# A nanobody against a PemK/MazF family toxin

The surface covered by this nanobody was a patch of largely nonpolar strand residues, bordered by loops rich in proline and charged side chains. It belonged to a PemK/MazF family toxin from a type II toxin-antitoxin system of Actinomycetes. All structures and outcomes described here were computed predictions, not experimental results.

Target sequence, possibly one domain of the protein: MPRYGEIWTVGHPADPEILPRVPHLVISGDLYNDAGLGAIVVEIDPNQLRAPELHQPIPGLGTAMLDRLAWYPQNWLREHVGELPDERHDEITRLVRNLIGNA

Starting nanobody: QVQLQESGGGLVQAGGSLRLSCAASGSVSNIYLMGWYRQAPGKEREFVATIFGGNLPDYADSVKGRFTISRDNAKNTVYLQMNSLKPEDTAVYYCAVRLSSDVGVFRSPLYWGQGTQVTVSS

The predicted pose of the binder on its target:
Amino acid sequence: MPRYGEIWTVGHPADPEILPRVPHLVISGDLYNDAGLGAIVVEIDPNQLRAPELHQPIPGLGTAMLDRLAWYPQNWLREHVGELPDERHDEITRLVRNLIGNA
Amino acid sequence: QVQLQESGGGLVQAGGSLRLSCAASGSVSNIYLMGWYRQAPGKEREFVATIFGGNLPDYADSVKGRFTISRDNAKNTVYLQMNSLKPEDTAVYYCAVRLSSDVGVFRSPLYWGQGTQVTVSS
Repeated sequence: MPRYGEIWTVGHPADPEILPRVPHLVISGDLYNDAGLGAIVVEIDPNQLRAPELHQPIPGLGTAMLDRLAWYPQNWLREHVGELPDERHDEITRLVRNLIGNA
Repeated sequence: QVQLQESGGGLVQAGGSLRLSCAASGSVSNIYLMGWYRQAPGKEREFVATIFGGNLPDYADSVKGRFTISRDNAKNTVYLQMNSLKPEDTAVYYCAVRLSSDVGVFRSPLYWGQGTQVTVSS
């Protein structure tokens, strides 16, 4: 079961060429995640540029692109490869919420 | 425009090892993903291994524990170390590269090499 703040590779279970197996950060809450339907994630890019309100560093991997939200079924989450440290959870949640609503 | 040059294929006995190499040249400043795919005669091309940003490998279940992907970021070269080879590993192995894109990972360009033959005899 994916958890908030975990980093998973995402890949289409039937056709790996359509969706390369690339890391995403889980930003959906664990009540939703535990339902076993899907996960809400953001893309990680190894070539991050600028805009720290949108692009948050993930040491060793690249940058979480908080403005590149996606939903995937949980069987597309292939491998657990890392996690966001607990002390970053509140700030990441705040930044994502600022993108979704009119704050 | 990215050009890919593969090398290292050949004939090997079951249980043996090979190391494939793929050098990327041209517009290589924004490589997102490098990897290896393979196609056996009469089968669809299948995923073998990828490496994200040079640090995060991913593998097909059929090769986990036997194959190791790595990347030399300075040379923009990806390697596939293939150990404990089996006859079912016989295929043409293709290098593949995906570049970063501002339109998301699904729309970024995918570039392919011409392939290198790996034949594992029993």

At the outset, the binder's Tyr32 and Leu33 in CDR1 and Phe52 and Leu56 in CDR2 covered the patch around target Val22, Pro23, Pro46 and Leu61. In CDR3, Ser100 hydrogen-bonded to target Asp45 and Asn47. Salt bridges joined binder Asp58 to target Arg21 and binder Arg45 to target Glu17. Each design was made from the best one so far, called the template, and compared with it.

1. The substitutions were L56F, V103G and G104S, and the predicted hold on the target became much tighter. In CDR2, Phe56 kept the leucine's contacts with target Pro23, Leu61 and Val81 and also reached Thr9. Neither new CDR3 residue made steady contact, and the binder lost contacts elsewhere, including a hydrogen bond from its Asn55 to the backbone of target Gly60. The ring may have covered the nonpolar patch more fully, although its contribution was not isolated. This design became the template.

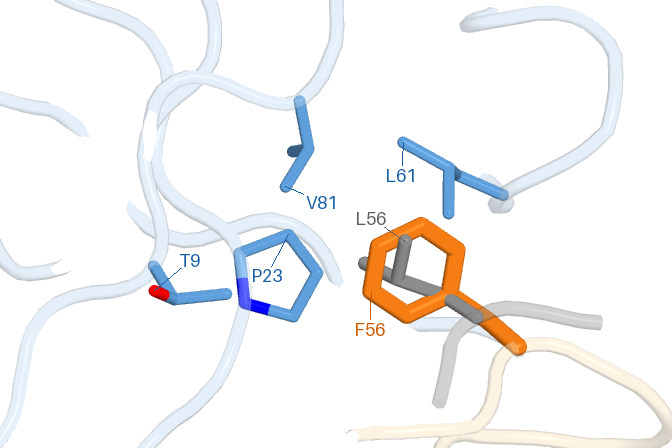
L56F beside target Thr9, Pro23, Leu61 and Val81, with the old side chain gray, the new one orange and target residues blue. These views use one predicted model apiece and draw its polar contacts as dashes; a bond that most other predictions lack is treated as absent in the text.

2. There was reason to expect that G53H made binding much weaker. Gly53 in CDR2 had only grazed target Pro46, and with histidine there the binder could not be placed reliably. The position may have lacked room for a side chain, or needed a backbone conformation that glycine adopts easily. The template was kept.

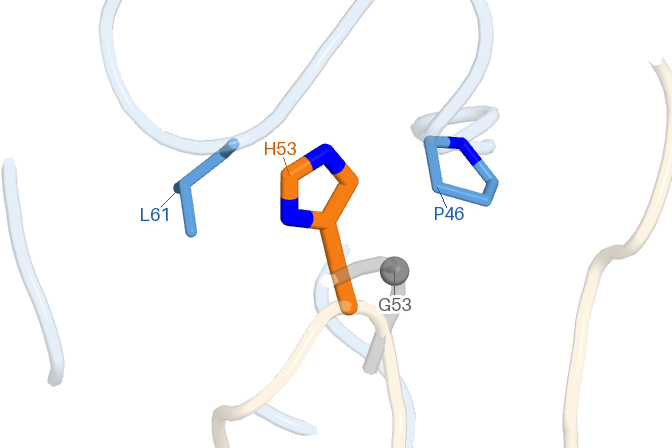
G53H near target Pro46 and Leu61.

3. The model suggested that Y32I, L33P and F56W left affinity far lower than before. In the template, binder Tyr32 and Leu33 both lay against target Val22, while Phe56 rested on the patch around target Leu61. No dependable complex emerged. Proline may have distorted CDR1, or tryptophan crowded its site, but the effects could not be separated, and none of the three was retained.

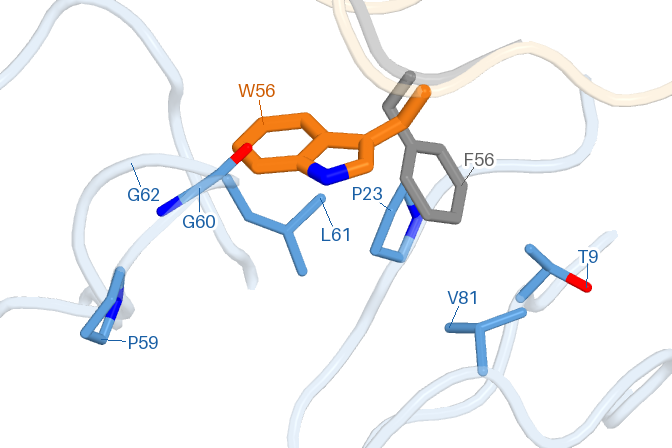
F56W laid onto the template's pose, near target Thr9, Pro23, Leu61 and Val81.

4. For L33S, N55G and F56T, the predicted change in binding was a large decrease. Binder Leu33 had covered target Pro20 and Val22, Asn55 had brushed target Gly60, and Phe56 had met target Thr9, Pro23, Leu61 and Val81. Exchanging two hydrophobic side chains for small polar ones plausibly buried less of this surface, though the new binding geometry was uncertain. The design was set aside.

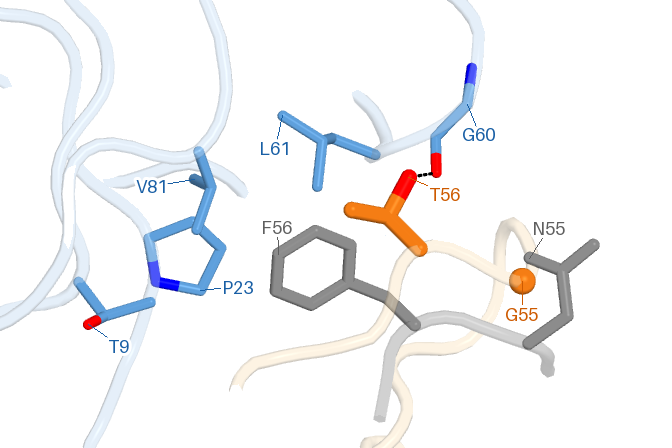
F56T and N55G with target Thr9, Pro23, Gly60, Leu61 and Val81.

5. With F52L and D58G, both in CDR2, the computed hold was much looser. Phe52 had spanned target Val22, Pro23, Ile44, Pro46 and Leu61, and Asp58 had paired with target Arg21. The variant found no convincing position on the toxin. Loss of the broad aromatic face, the salt bridge or both could have been responsible, and the template stood.

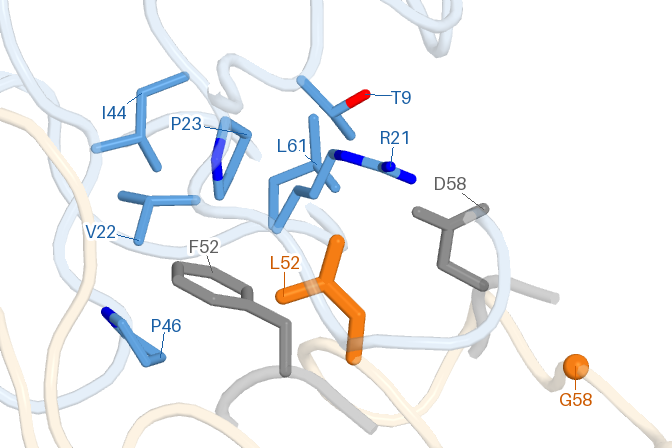
F52L and D58G among target Arg21, Val22, Pro23, Ile44, Pro46 and Leu61.

6. Y32V, D58E and R98W were expected to make binding much weaker. Binder Tyr32 had hydrogen-bonded to the backbone of target Ile44, and Arg98 in CDR3 had leaned on target Pro20. Glutamate at binder position 58 preserved the charge that paired with target Arg21, but on a longer side chain. With no trustworthy structure for the variant, the cause remained open. All three were dropped.

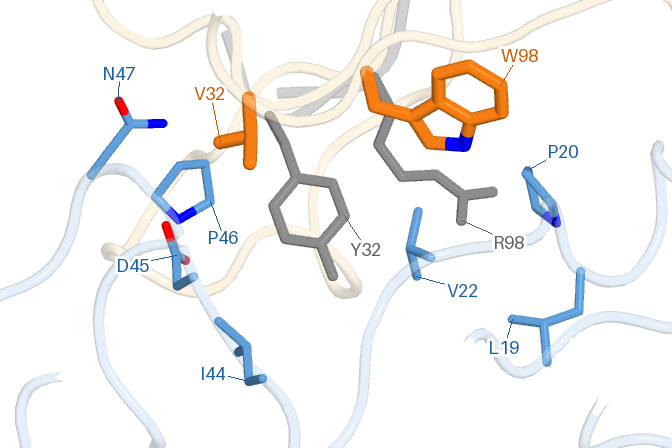
Y32V and R98W laid onto the template's pose, near target Pro20, Val22, Ile44, Asp45 and Pro46.

7. According to the model, N55E, D58N and R107S left affinity lower than before. Binder Asn58 replaced the salt bridge to target Arg21 with a hydrogen bond to its backbone and packing against target Pro16, Pro20 and Arg21. Binder Glu55 only skimmed target Leu61, and Ser107 in CDR3 lost the arginine's hydrogen bond to target Tyr72. The binder also shifted, and its Arg45 parted from target Glu17. The new neutral contacts apparently did not repay these losses, and the template was unchanged.

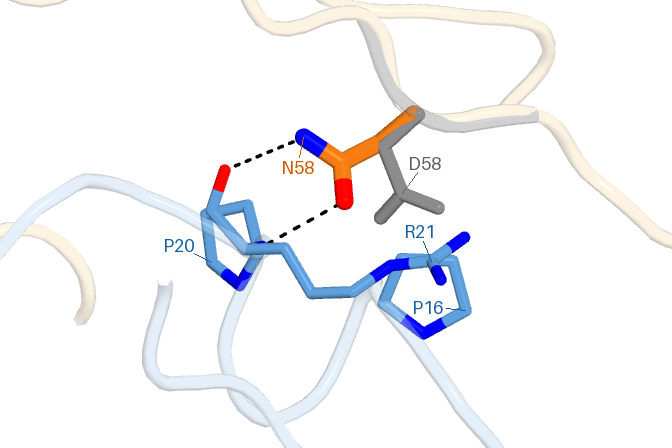
D58N with target Pro16, Pro20 and Arg21, the earlier binder laid onto the new pose.

8. The computed change in binding for S100K was a steep decrease. The small hydroxyl of binder Ser100 had hydrogen-bonded to both target Asp45 and Asn47. Lysine might seem a natural partner for the aspartate, yet no reliable complex was obtained. Its long side chain probably could not fit where serine had, so serine stayed.

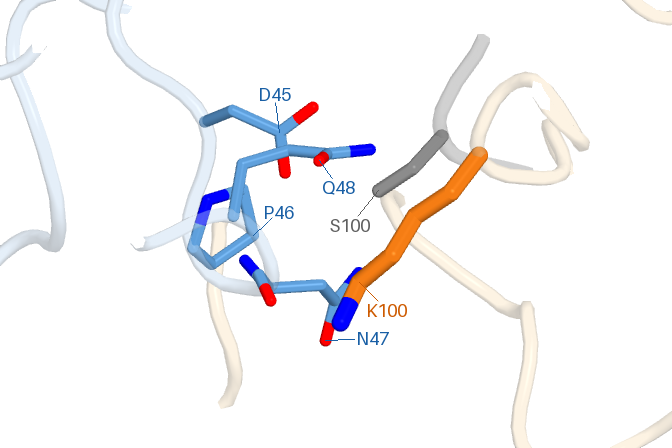
S100K laid onto the template's pose, beside target Asp45, Pro46, Asn47 and Gln48.

9. The substitutions were V28I and S108V, and the predicted hold became tighter. Neither position, in CDR1 and CDR3 respectively, touched the target steadily before or after. Elsewhere, binder Leu110 gained packing against target Pro16 and Glu17, and binder Trp112 against Pro16, while the binder's Arg45 salt bridge and Phe47 contact with Pro16 disappeared. An indirect effect on loop shape was possible, but the contacts did not establish it. Both substitutions entered the template.

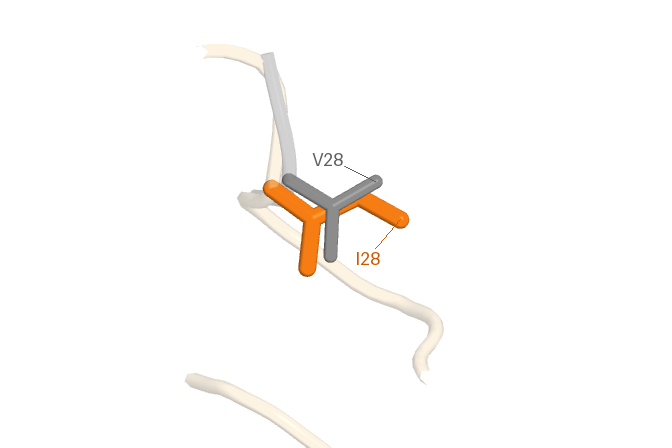
V28I, with no target residue close enough to be drawn.

10. There was reason to expect that G54P made binding stronger. Gly54 in CDR2 had no steady partner, and proline made only a glancing contact with target Pro46. So little new contact suggested a conformational effect: proline restricts the backbone and may have held the loop bearing Phe52 and Phe56 nearer its bound shape. Pro54 was carried forward.

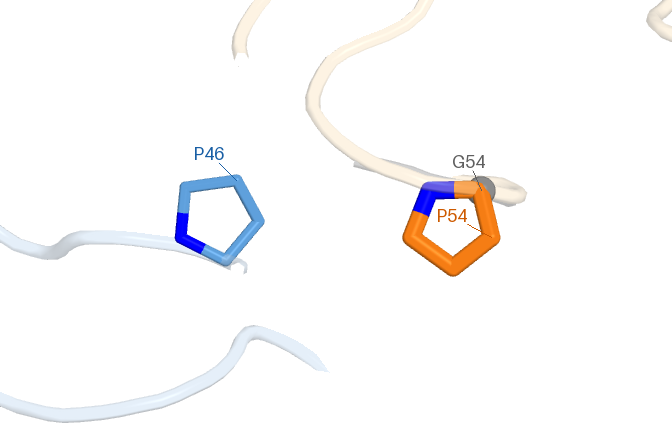
G54P beside target Pro46.

11. The model suggested that L110Y lowered affinity. Leu110 in CDR3 had nestled against target Pro16 and Glu17, with a backbone hydrogen bond to the latter. Tyrosine lay against Glu17 and Pro20 instead and lacked that bond, while binder Trp112 lost its own hydrogen bond to Glu17. The larger ring seemed to disturb the fit around this target loop, and leucine was kept.

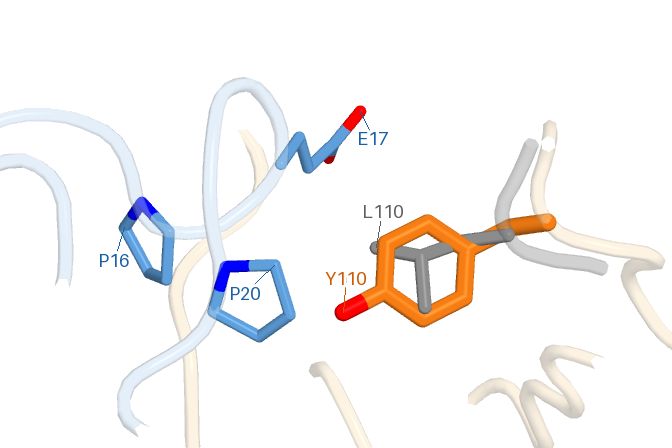
L110Y with target Pro16, Glu17 and Pro20.

12. For G53S, the predicted change in binding was a large decrease. Serine lightly touched target Gly60 and Leu61 rather than Pro46, and the binder shifted. Its Leu33, Tyr37 and Phe47 lost contact with target Val22, Pro16 and Arg21, respectively. Together with the histidine design, this implied that even a small side chain was poorly tolerated here. Gly53 remained.

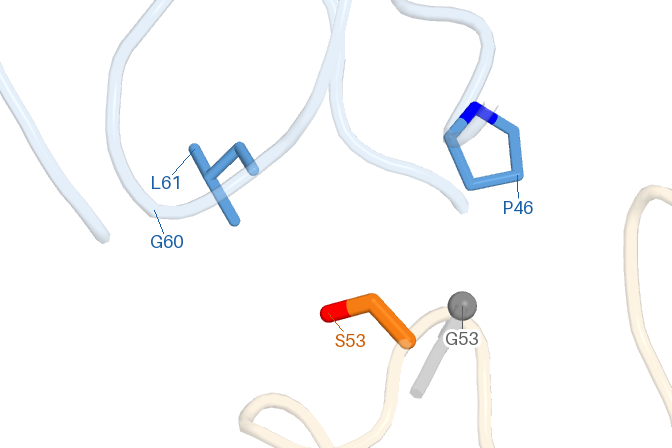
G53S near target Pro46, Gly60 and Leu61.

13. With R107M, the modelled hold on the target was looser. In this template, Arg107 of CDR3 lay along target Glu17 and hydrogen-bonded to its backbone. Methionine, whose side chain cannot donate such a bond, merely brushed target Ile18 and Leu19, and binder Leu110 lost its packing against Glu17. Although binder Arg45 regained its salt bridge, that apparently did not compensate, and the template kept Arg107.

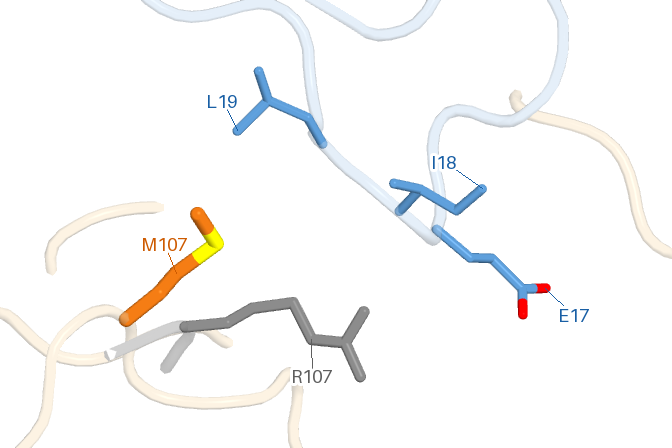
R107M with target Glu17, Ile18 and Leu19.

14. Y32D was expected to make binding neither appreciably stronger nor weaker. Tyr32 in CDR1 had contacted target Val22, Asp45 and Pro46 and bonded to the backbone of Ile44. Aspartate kept only the Pro46 packing and brought a like charge near Asp45. New contacts from binder Arg98 to target Pro20 and Val22 may have offset this, but the tolerance was not fully explained. The template retained tyrosine.

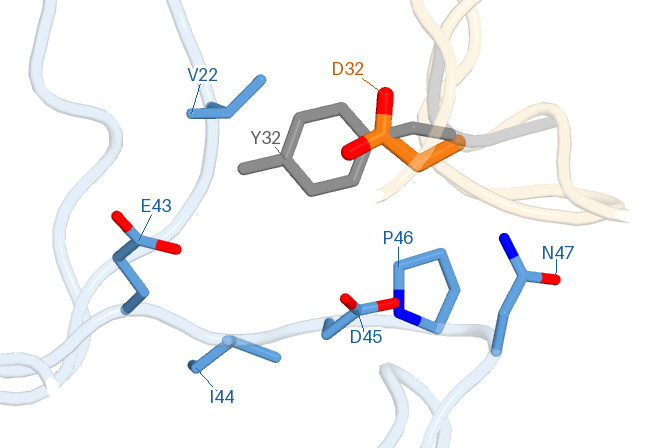
Y32D among target Val22, Ile44, Asp45 and Pro46.

15. In the model, D102W, P109S and L110H left affinity far lower than before. Within CDR3, Trp102 grazed target Arg68 as aspartate had, and Ser109 lost the proline's faint contact with target Glu17. His110 scarcely reached Glu17, giving up the leucine's packing and backbone hydrogen bond. That loss echoed L110Y, though removing the proline could also have slackened the loop. None was adopted.

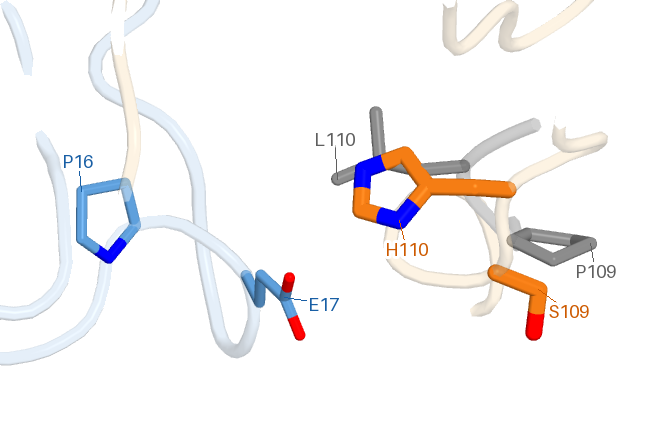
L110H and P109S beside target Pro16 and Glu17.

16. The computed change in binding for F56Y and G103E was a large decrease. Binder Tyr56 met target Pro23, Leu61 and Val81 just as phenylalanine had, while Glu103 in CDR3 lost the glycine's slight contact with target Arg68. These contacts did not explain so large an effect. A hydroxyl beside nonpolar residues or the loss of a flexible glycine might have been costly. The template stood.

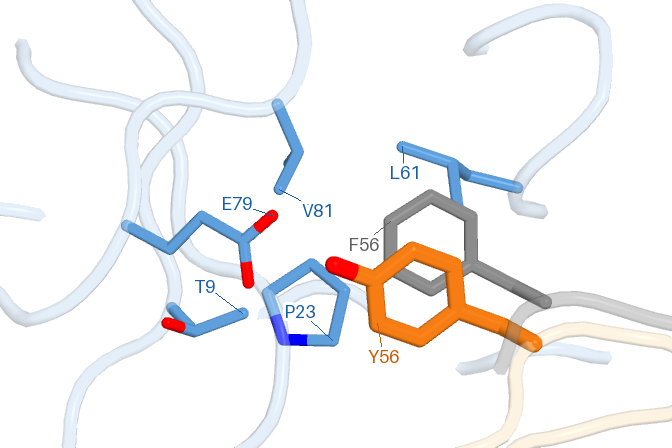
F56Y with target Thr9, Pro23, Leu61, Glu79 and Val81.

17. The substitutions were N30L and F52W, and the predicted hold became much looser. Asn30 in CDR1 had rested against target Asn47 and formed a backbone hydrogen bond with it, while binder Phe52 had filled the center of the site. The variant could not be positioned with confidence. Tryptophan may have been too bulky, but a cost from Leu30 could not be excluded. Neither was kept.

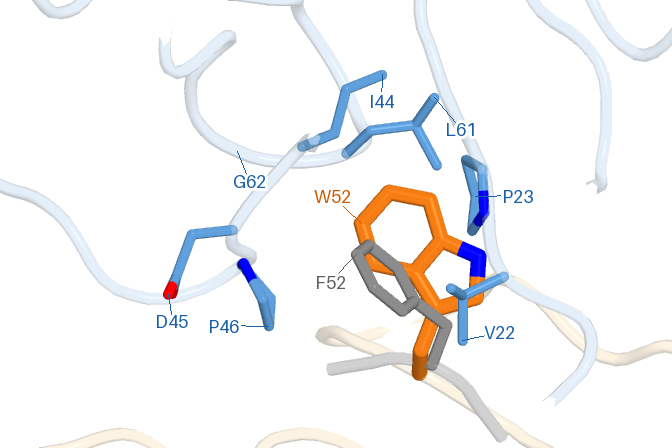
F52W laid onto the template's pose, among target Val22, Pro23, Ile44, Asp45, Pro46 and Leu61.

The best design overall was the tenth, carrying V28I, G54P, L56F, V103G, G104S and S108V. It was predicted to bind far better than the starting nanobody, and its interface was modelled with confidence.

Final nanobody: QVQLQESGGGLVQAGGSLRLSCAASGSISNIYLMGWYRQAPGKEREFVATIFGPNFPDYADSVKGRFTISRDNAKNTVYLQMNSLKPEDTAVYYCAVRLSSDGSVFRVPLYWGQGTQVTVSS

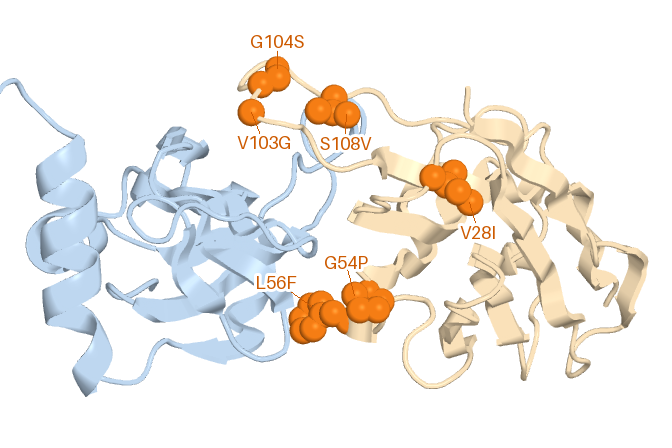
The whole final complex, with the target pale blue, the binder pale orange and side chains that differ from the start as orange spheres.

The predictions favored a binder that covered the target's nonpolar patch with Leu33, Phe52 and Phe56. Later designs that replaced any of these fared much worse, though always with other substitutions present. Evidence on the shape of CDR2 was more direct, favoring glycine at binder position 53 and proline at 54. Binder position 32, despite its extensive contacts, tolerated aspartate.

Around that patch, the predictions favored a small hydrogen-bonding Ser100 facing target Asp45 and Asn47, with Arg107 as a hydrogen-bond donor and Leu110 as an aliphatic partner for the target loop at Pro16 and Glu17. Less directly, they supported Asp58 opposite target Arg21. The clearest things to avoid in the binder, by these predictions, were a side chain at position 53, a long lysine at 100, loss of the donor at 107 and an aromatic ring at 110.